Interviewer: What is the target?

Designer: An integrase DNA-binding domain-containing protein from an unclassified Magnetospirillum, possibly just one domain of it.

Interviewer: The target sequence is MAKKSAHGEAFLTYFHAKRGVLMSCHEDGVTLYRTPFSNGWKLFARKKADWTIEDWKAAKRRSAEQQPWWAREIRTLPSRATLQRWLEDSMCEATCGADVEHDGYGPGGSPSWLLALHLI

The starting design, a 65-residue minibinder, is NEAEAAAKLMYRYIKGNGGLDGEGKRELYEAYEETMRKIKAAKTDEERERIINAFAERIEKRLAQ

Predicted structure:
Amino acid sequence: MAKKSAHGEAFLTYFHAKRGVLMSCHEDGVTLYRTPFSNGWKLFARKKADWTIEDWKAAKRRSAEQQPWWAREIRTLPSRATLQRWLEDSMCEATCGADVEHDGYGPGGSPSWLLALHLI
Amino acid sequence: NEAEAAAKLMYRYIKGNGGLDGEGKRELYEAYEETMRKIKAAKTDEERERIINAFAERIEKRLAQ
Repeated sequence: MAKKSAHGEAFLTYFHAKRGVLMSCHEDGVTLYRTPFSNGWKLFARKKADWTIEDWKAAKRRSAEQQPWWAREIRTLPSRATLQRWLEDSMCEATCGADVEHDGYGPGGSPSWLLALHLI
Repeated sequence: NEAEAAAKLMYRYIKGNGGLDGEGKRELYEAYEETMRKIKAAKTDEERERIINAFAERIEKRLAQ
């Protein structure tokens, strides 16, 4: 519903593994990001005026394709509270949802969220 | 203290993801220490949440760069 009123609909959501953030790319040429600590989505970048929207969207899709395979299906991030709990526990979740040790990997090789977010 | 734990977590996050050079890491540490002092001095949970949110916004600016 109303989240898109300022920037149109998102055509692409992906996890940027090097930056540790979730990216949302919108039909109006805006890229937003969020972290486990953000209150909603924040502005990351705007399309440059001399790019067509089509070329810009293709470039964003290529950026998503450059991420590790396990990052491509990520659409949400664990909350701050969840991460705090995991750091106090002996186990956490991998990005695929499996229960793992803090420095472990799920059955398909997905890293723990603590590894993916560079917290360890 | 829950607010202190949150500040430590956020500090670890930006330190690991921020791509900071030595000066940037020093600035981050100083911001973290200031945040911890403010949390310890705060009298209400609302004040602590505002302090945490302010630190989070500072972190987000670093990540957008």

Where does it sit?

Designer: Its first helix lies against the target's Phe37, Arg80 and Leu117 to Leu119, and its third reaches Arg19, Tyr33 and Lys42. All structures and shifts in binding here are computed, with no measurement to confirm them.

Interviewer: Is the first change, E23D, likely to strengthen binding?

Designer: No, it is probably neutral. Neither acidic residue makes steady target contact from this spot in helix 2, so the parent sequence stays.

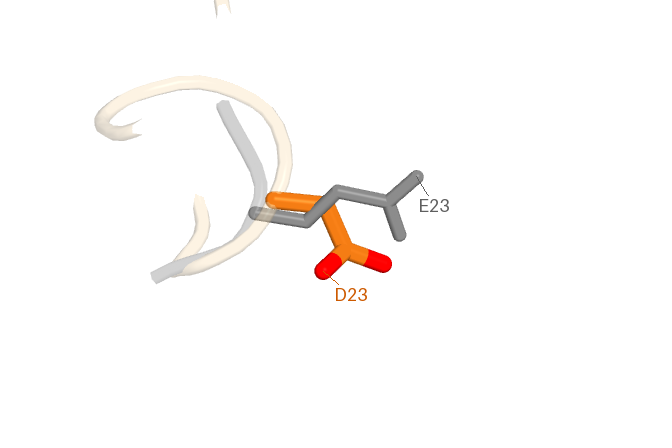
E23D, with the old side chain gray and the new orange; target residues, blue in close-ups, are too distant to appear. Dashes in these pictures mark polar contacts in a single prediction; some don't hold up in repeat predictions, and the text doesn't count them.

Interviewer: Does L63D favour binding or disfavour it?

Designer: The prediction disfavours it. Leu63, in helix 3, hydrogen-bonds through its backbone to the target's Arg19. With aspartate the binder has no reliable placement, perhaps because a charge suits the nearby target Val21 and Tyr33 poorly.

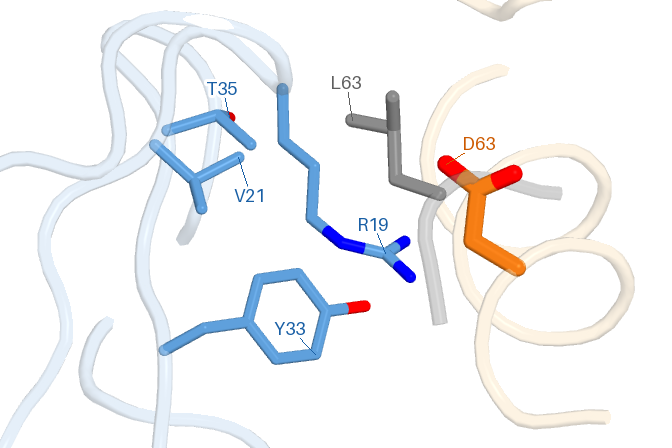
L63D, overlaid on the parent's pose, near target Arg19, Val21 and Tyr33.

Interviewer: Would Y13L/G16T be a stronger or weaker candidate?

Designer: Much weaker, it seems. In helix 1, Tyr13 rests against the target's Thr35, Pro36, Phe37 and Leu119 and hydrogen-bonds to Gly20's backbone, while Gly16 grazes His118. The variant's pose is uncertain. Losing the ring is a plausible cause, but threonine could contribute.

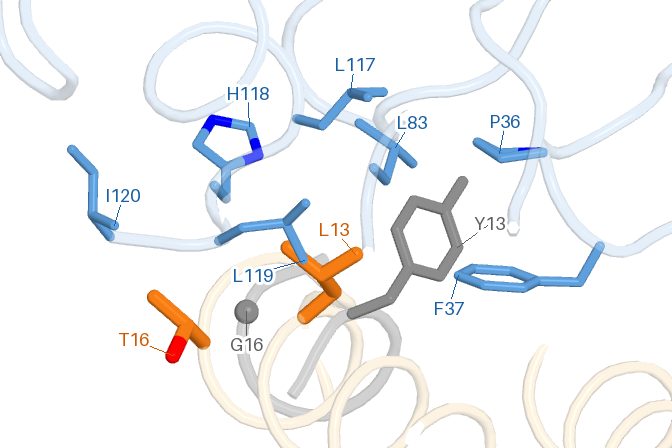
Y13L/G16T, overlaid on the parent's pose, near target Pro36, Phe37 and His118.

Interviewer: Is I52G expected to bind less well than the parent sequence?

Designer: Yes, weaker binding is predicted. Ile52 only brushes the target's Arg80, yet with glycine the binder's Ala6, Glu60 and Leu63 all lose contacts. Glycine may loosen helix 3.

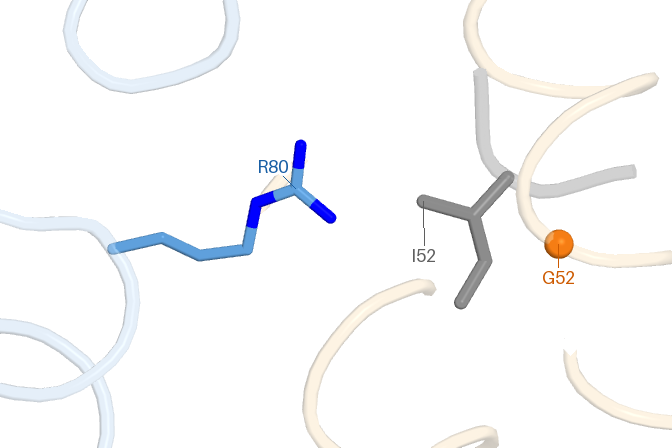
I52G beside target Arg80.

Interviewer: How would you describe the impact of G16R?

Designer: Negligible, most likely. Arginine leans on the target's His118 and hydrogen-bonds to Leu119's backbone, which glycine does not, but the binder's Leu63 loses its hydrogen bond. The parent sequence stands.

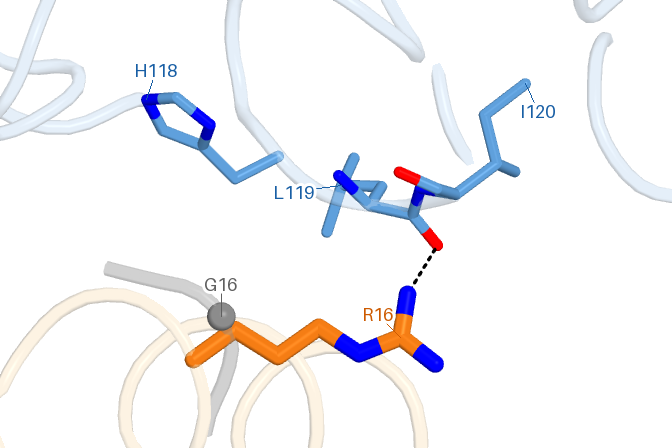
G16R beside target His118 and Leu119.

Interviewer: Is A64M predicted to make this a weaker binder?

Designer: No, predicted binding is about unchanged. Near the binder's end, methionine turns alanine's glancing contacts into packing against the target's Val21, Tyr33 and Phe44. Leu63's hydrogen bond goes again, and the change is not kept.

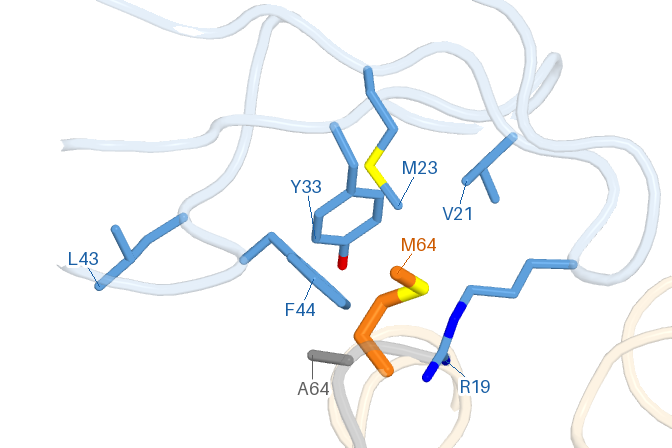
A64M near target Val21, Tyr33 and Phe44.

Interviewer: Is L63M likely to strengthen binding?

Designer: No, it probably makes little difference. Methionine only skims the target around Val21 and Tyr33 and lacks the backbone bond to Arg19, so that bond looks dispensable. Leucine stays.

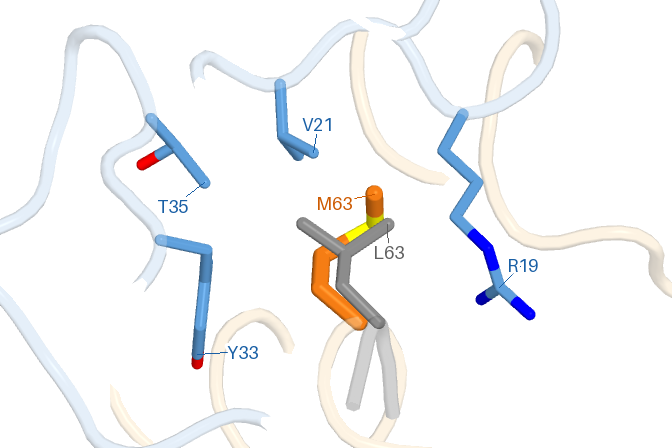
L63M near target Arg19, Val21 and Tyr33.

Interviewer: Does L63G favour binding or disfavour it?

Designer: It is predicted to disfavour it, and the pose becomes doubtful. With leucine and methionine comparable, and aspartate and glycine poorer, I infer that this position prefers a sizeable nonpolar side chain.

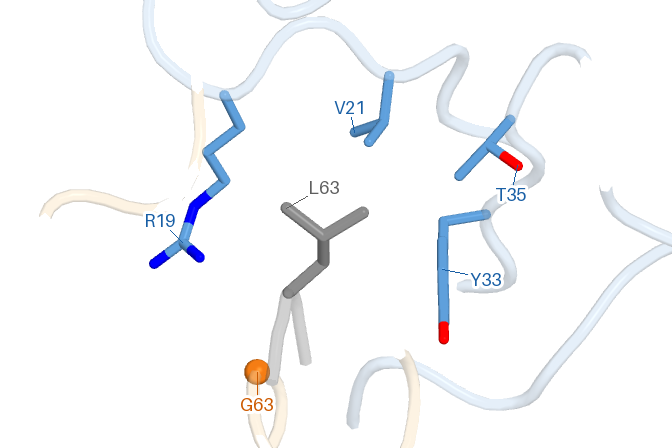
L63G, overlaid on the parent's pose, near target Arg19 and Tyr33.

Interviewer: Would L9A be a stronger or weaker candidate?

Designer: Far weaker, it seems. Leu9, in helix 1, nestles among the target's Phe37, Arg80, Leu83, Gln84 and Leu119. Alanine gives no dependable pose, presumably because it leaves that largely greasy pocket unfilled.

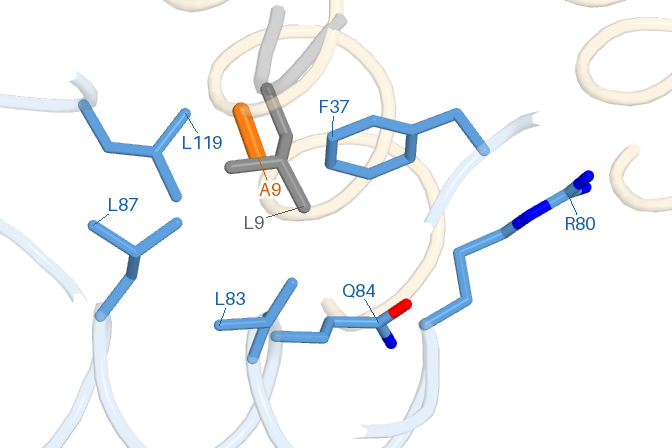
L9A among target Phe37, Leu83 and Leu119.

Interviewer: Is poorer binding expected from E60F?

Designer: No, comparable binding is expected. Glu60, in helix 3, touches the target's Lys42 and makes a backbone hydrogen bond to Tyr33. Phenylalanine lies against Thr35 and Ser38 instead, apparently an even trade, so glutamate remains.

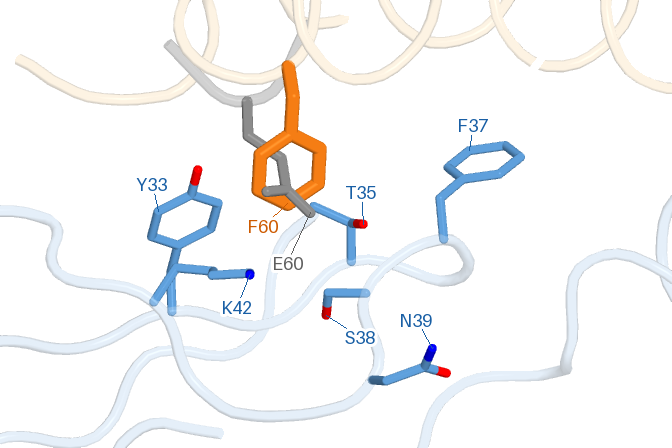
E60F near target Thr35, Ser38 and Lys42.

Interviewer: What is the impact of M10F/N17L?

Designer: Strongly negative, most likely, with no trustworthy pose. In helix 1, Met10 sits on the target's Phe37, while Asn17 touches Arg19 and hydrogen-bonds to His118 and Leu117's backbone. Leucine's side chain cannot make those bonds and phenylalanine may crowd, but their effects cannot be separated.

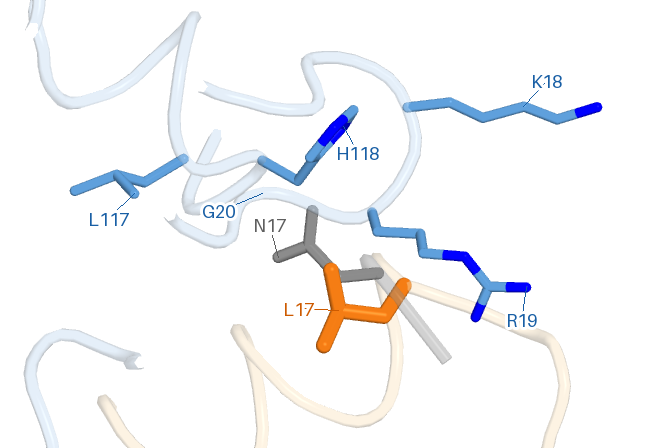
N17L, from the pair, near target Arg19, Leu117 and His118.

Interviewer: Is N17Y expected to make this a weaker binder?

Designer: No, a stronger one, by prediction. Tyrosine gives up the bonds to the target's Leu117 and His118 but rests on Arg19 and hydrogen-bonds to it. The binder's Glu57 also gains a salt bridge to Lys42, so the benefit may be shared. This becomes the parent sequence.

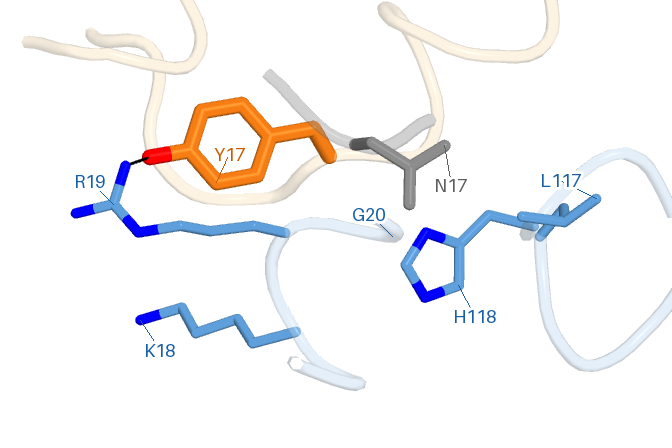
N17Y near target Arg19 and His118.

Interviewer: Is I52S/K61A likely to strengthen binding?

Designer: No, it probably weakens it greatly, leaving the placement unresolved. Ile52 and Lys61 merely graze the target's Arg80 and Tyr33, so contacts explain little. Ile52 may support the fold, though neither change is isolated.

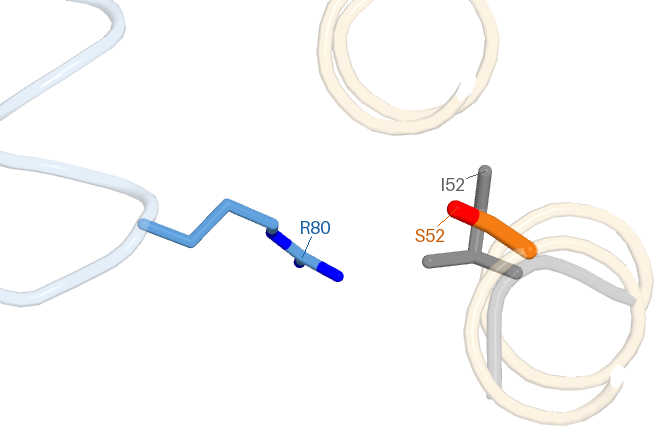
I52S, from the pair, overlaid on the parent's pose beside target Arg80.

Interviewer: Does G16N favour binding or disfavour it?

Designer: The prediction favours it. Where glycine hardly reaches, asparagine meets the target's His118 and Ile120 and hydrogen-bonds to His118's backbone, although the binder's Tyr13 loses some contacts. Since arginine brings no gain, a short polar group may fit better. Asn16 joins the parent sequence.

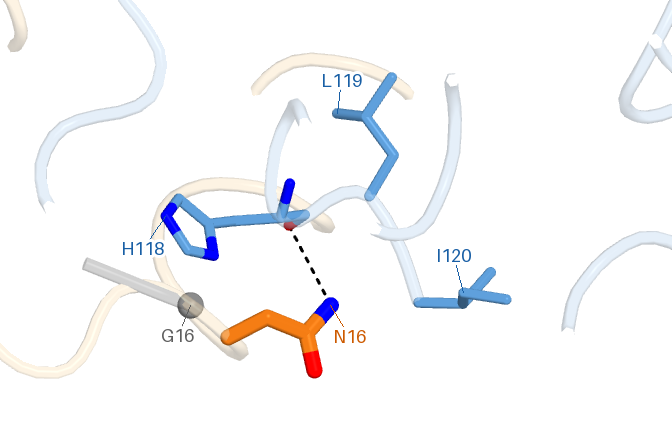
G16N beside target His118 and Ile120.

Interviewer: Would K40E be a stronger or weaker candidate?

Designer: Neither; it seems equivalent. This helix 2 position has no lasting target contact with either charge, and lysine is retained.

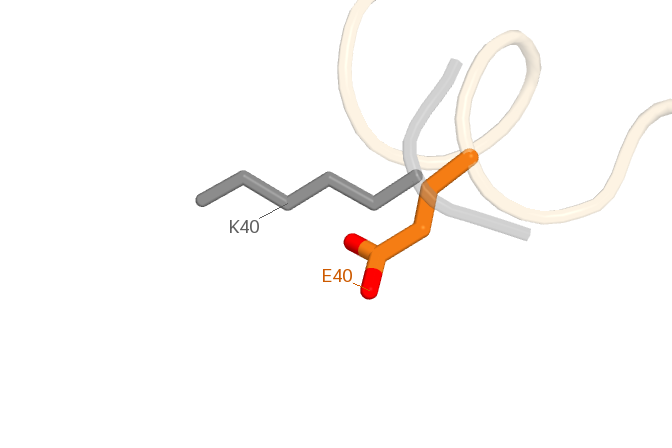
K40E, with no target residue close enough to draw.

Interviewer: Is A6L expected to bind less well than the parent sequence?

Designer: Yes, much weaker binding is predicted. Ala6 fits against the target's Arg80, and with leucine no convincing pose emerges. There is probably too little room under helix 1.

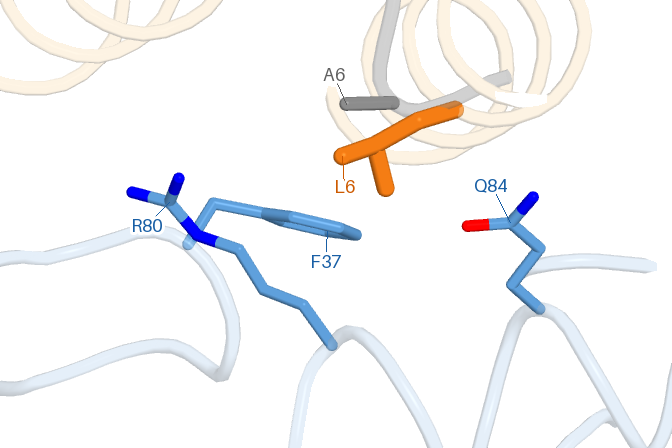
A6L near target Phe37, Arg80 and Gln84.

Interviewer: How would you describe the impact of Y17N/A56F?

Designer: Positive, most likely, and both enter the parent sequence. Restored Asn17 regains its bonds to the target's Leu117 and His118. In helix 3, Phe56 covers Thr35, Phe37 and Ser38, where alanine scarcely reaches, and the binder's Tyr13 recovers its bond to Gly20. The added ring is an appealing explanation, but neither change appears alone in this background.

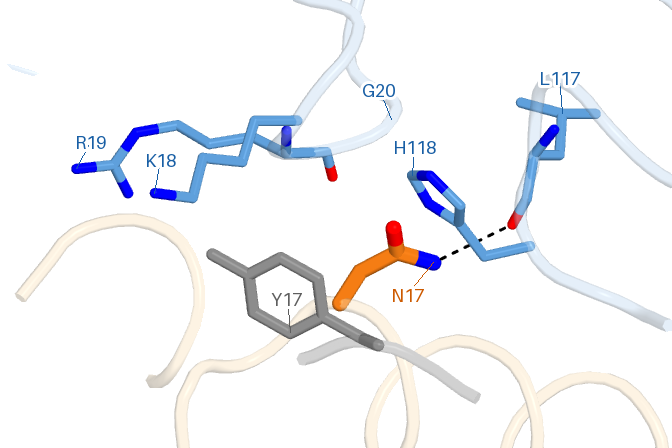
Y17N, from the pair, near target Arg19, Leu117 and His118.

Interviewer: Is Y29L predicted to make this a weaker binder?

Designer: Yes, far weaker in the prediction. Neither residue holds a target contact from helix 2, yet the binder's Tyr13 loses Gly20, Thr35 and Pro36. Tyr29 may brace the helices from within.

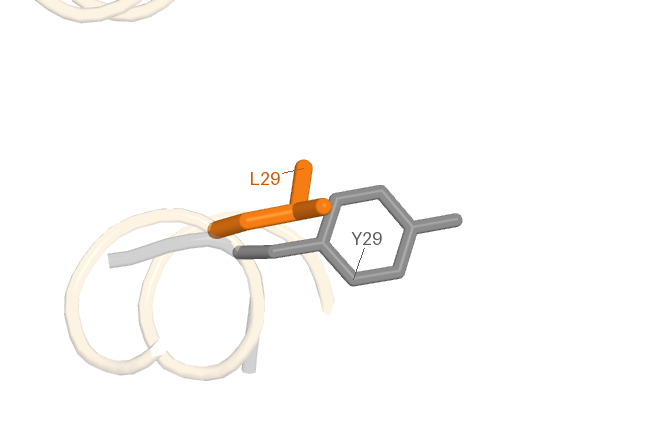
Y29L, with no target residue close enough to draw.

Interviewer: Is G18I/N53D likely to strengthen binding?

Designer: No, it probably weakens it sharply. Gly18 is in a loop, Asn53 just brushes the target's Arg80, and neither replacement makes steady contact, so the interface offers no clear explanation. The loop may need glycine's flexibility, but either change could be responsible.

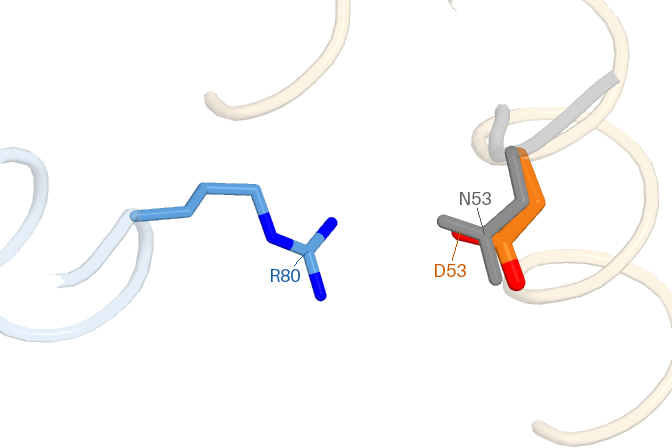
N53D, from the pair, beside target Arg80.

Interviewer: Which design comes out best?

Designer: The starting design with G16N/A56F, predicted to bind far better than the start, with a confidently modelled interface. Its sequence is NEAEAAAKLMYRYIKNNGGLDGEGKRELYEAYEETMRKIKAAKTDEERERIINAFFERIEKRLAQ

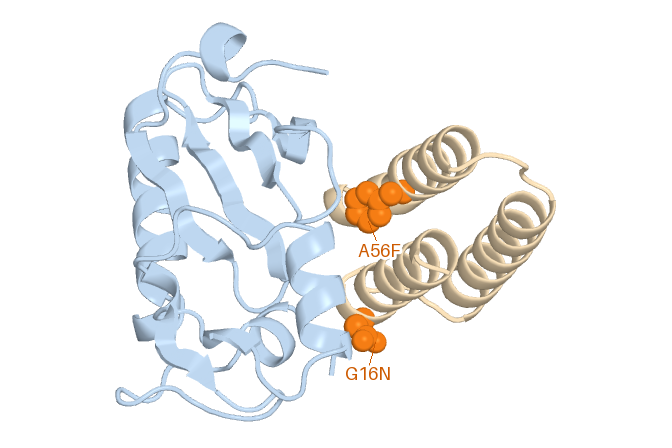
The final complex, target pale blue and binder pale orange, with the changed side chains Asn16 and Phe56 as orange spheres.

Interviewer: So what does this target want from a binder?

Designer: The predictions favour a close-fitting first helix: small Ala6 against the target's Arg80, with Leu9, Met10 and Tyr13 covering the nonpolar surface around Phe37 and Leu119. Beyond them, polar side chains suit: Asn16 bonds to the target's His118, and position 17 can use asparagine toward Leu117 and His118 or tyrosine toward Arg19.

On helix 3, the best design sets aromatic Phe56 against the target's Thr35 to Ser38 and Glu60 by Lys42, though position 60 also accepts phenylalanine. Position 63 prefers leucine or methionine.

The predictions argue against enlarging Ala6, shrinking Leu9, or putting aspartate or glycine at 63. They also caution against stripping Tyr29 or Ile52, which make little or no target contact but may hold the binder in shape.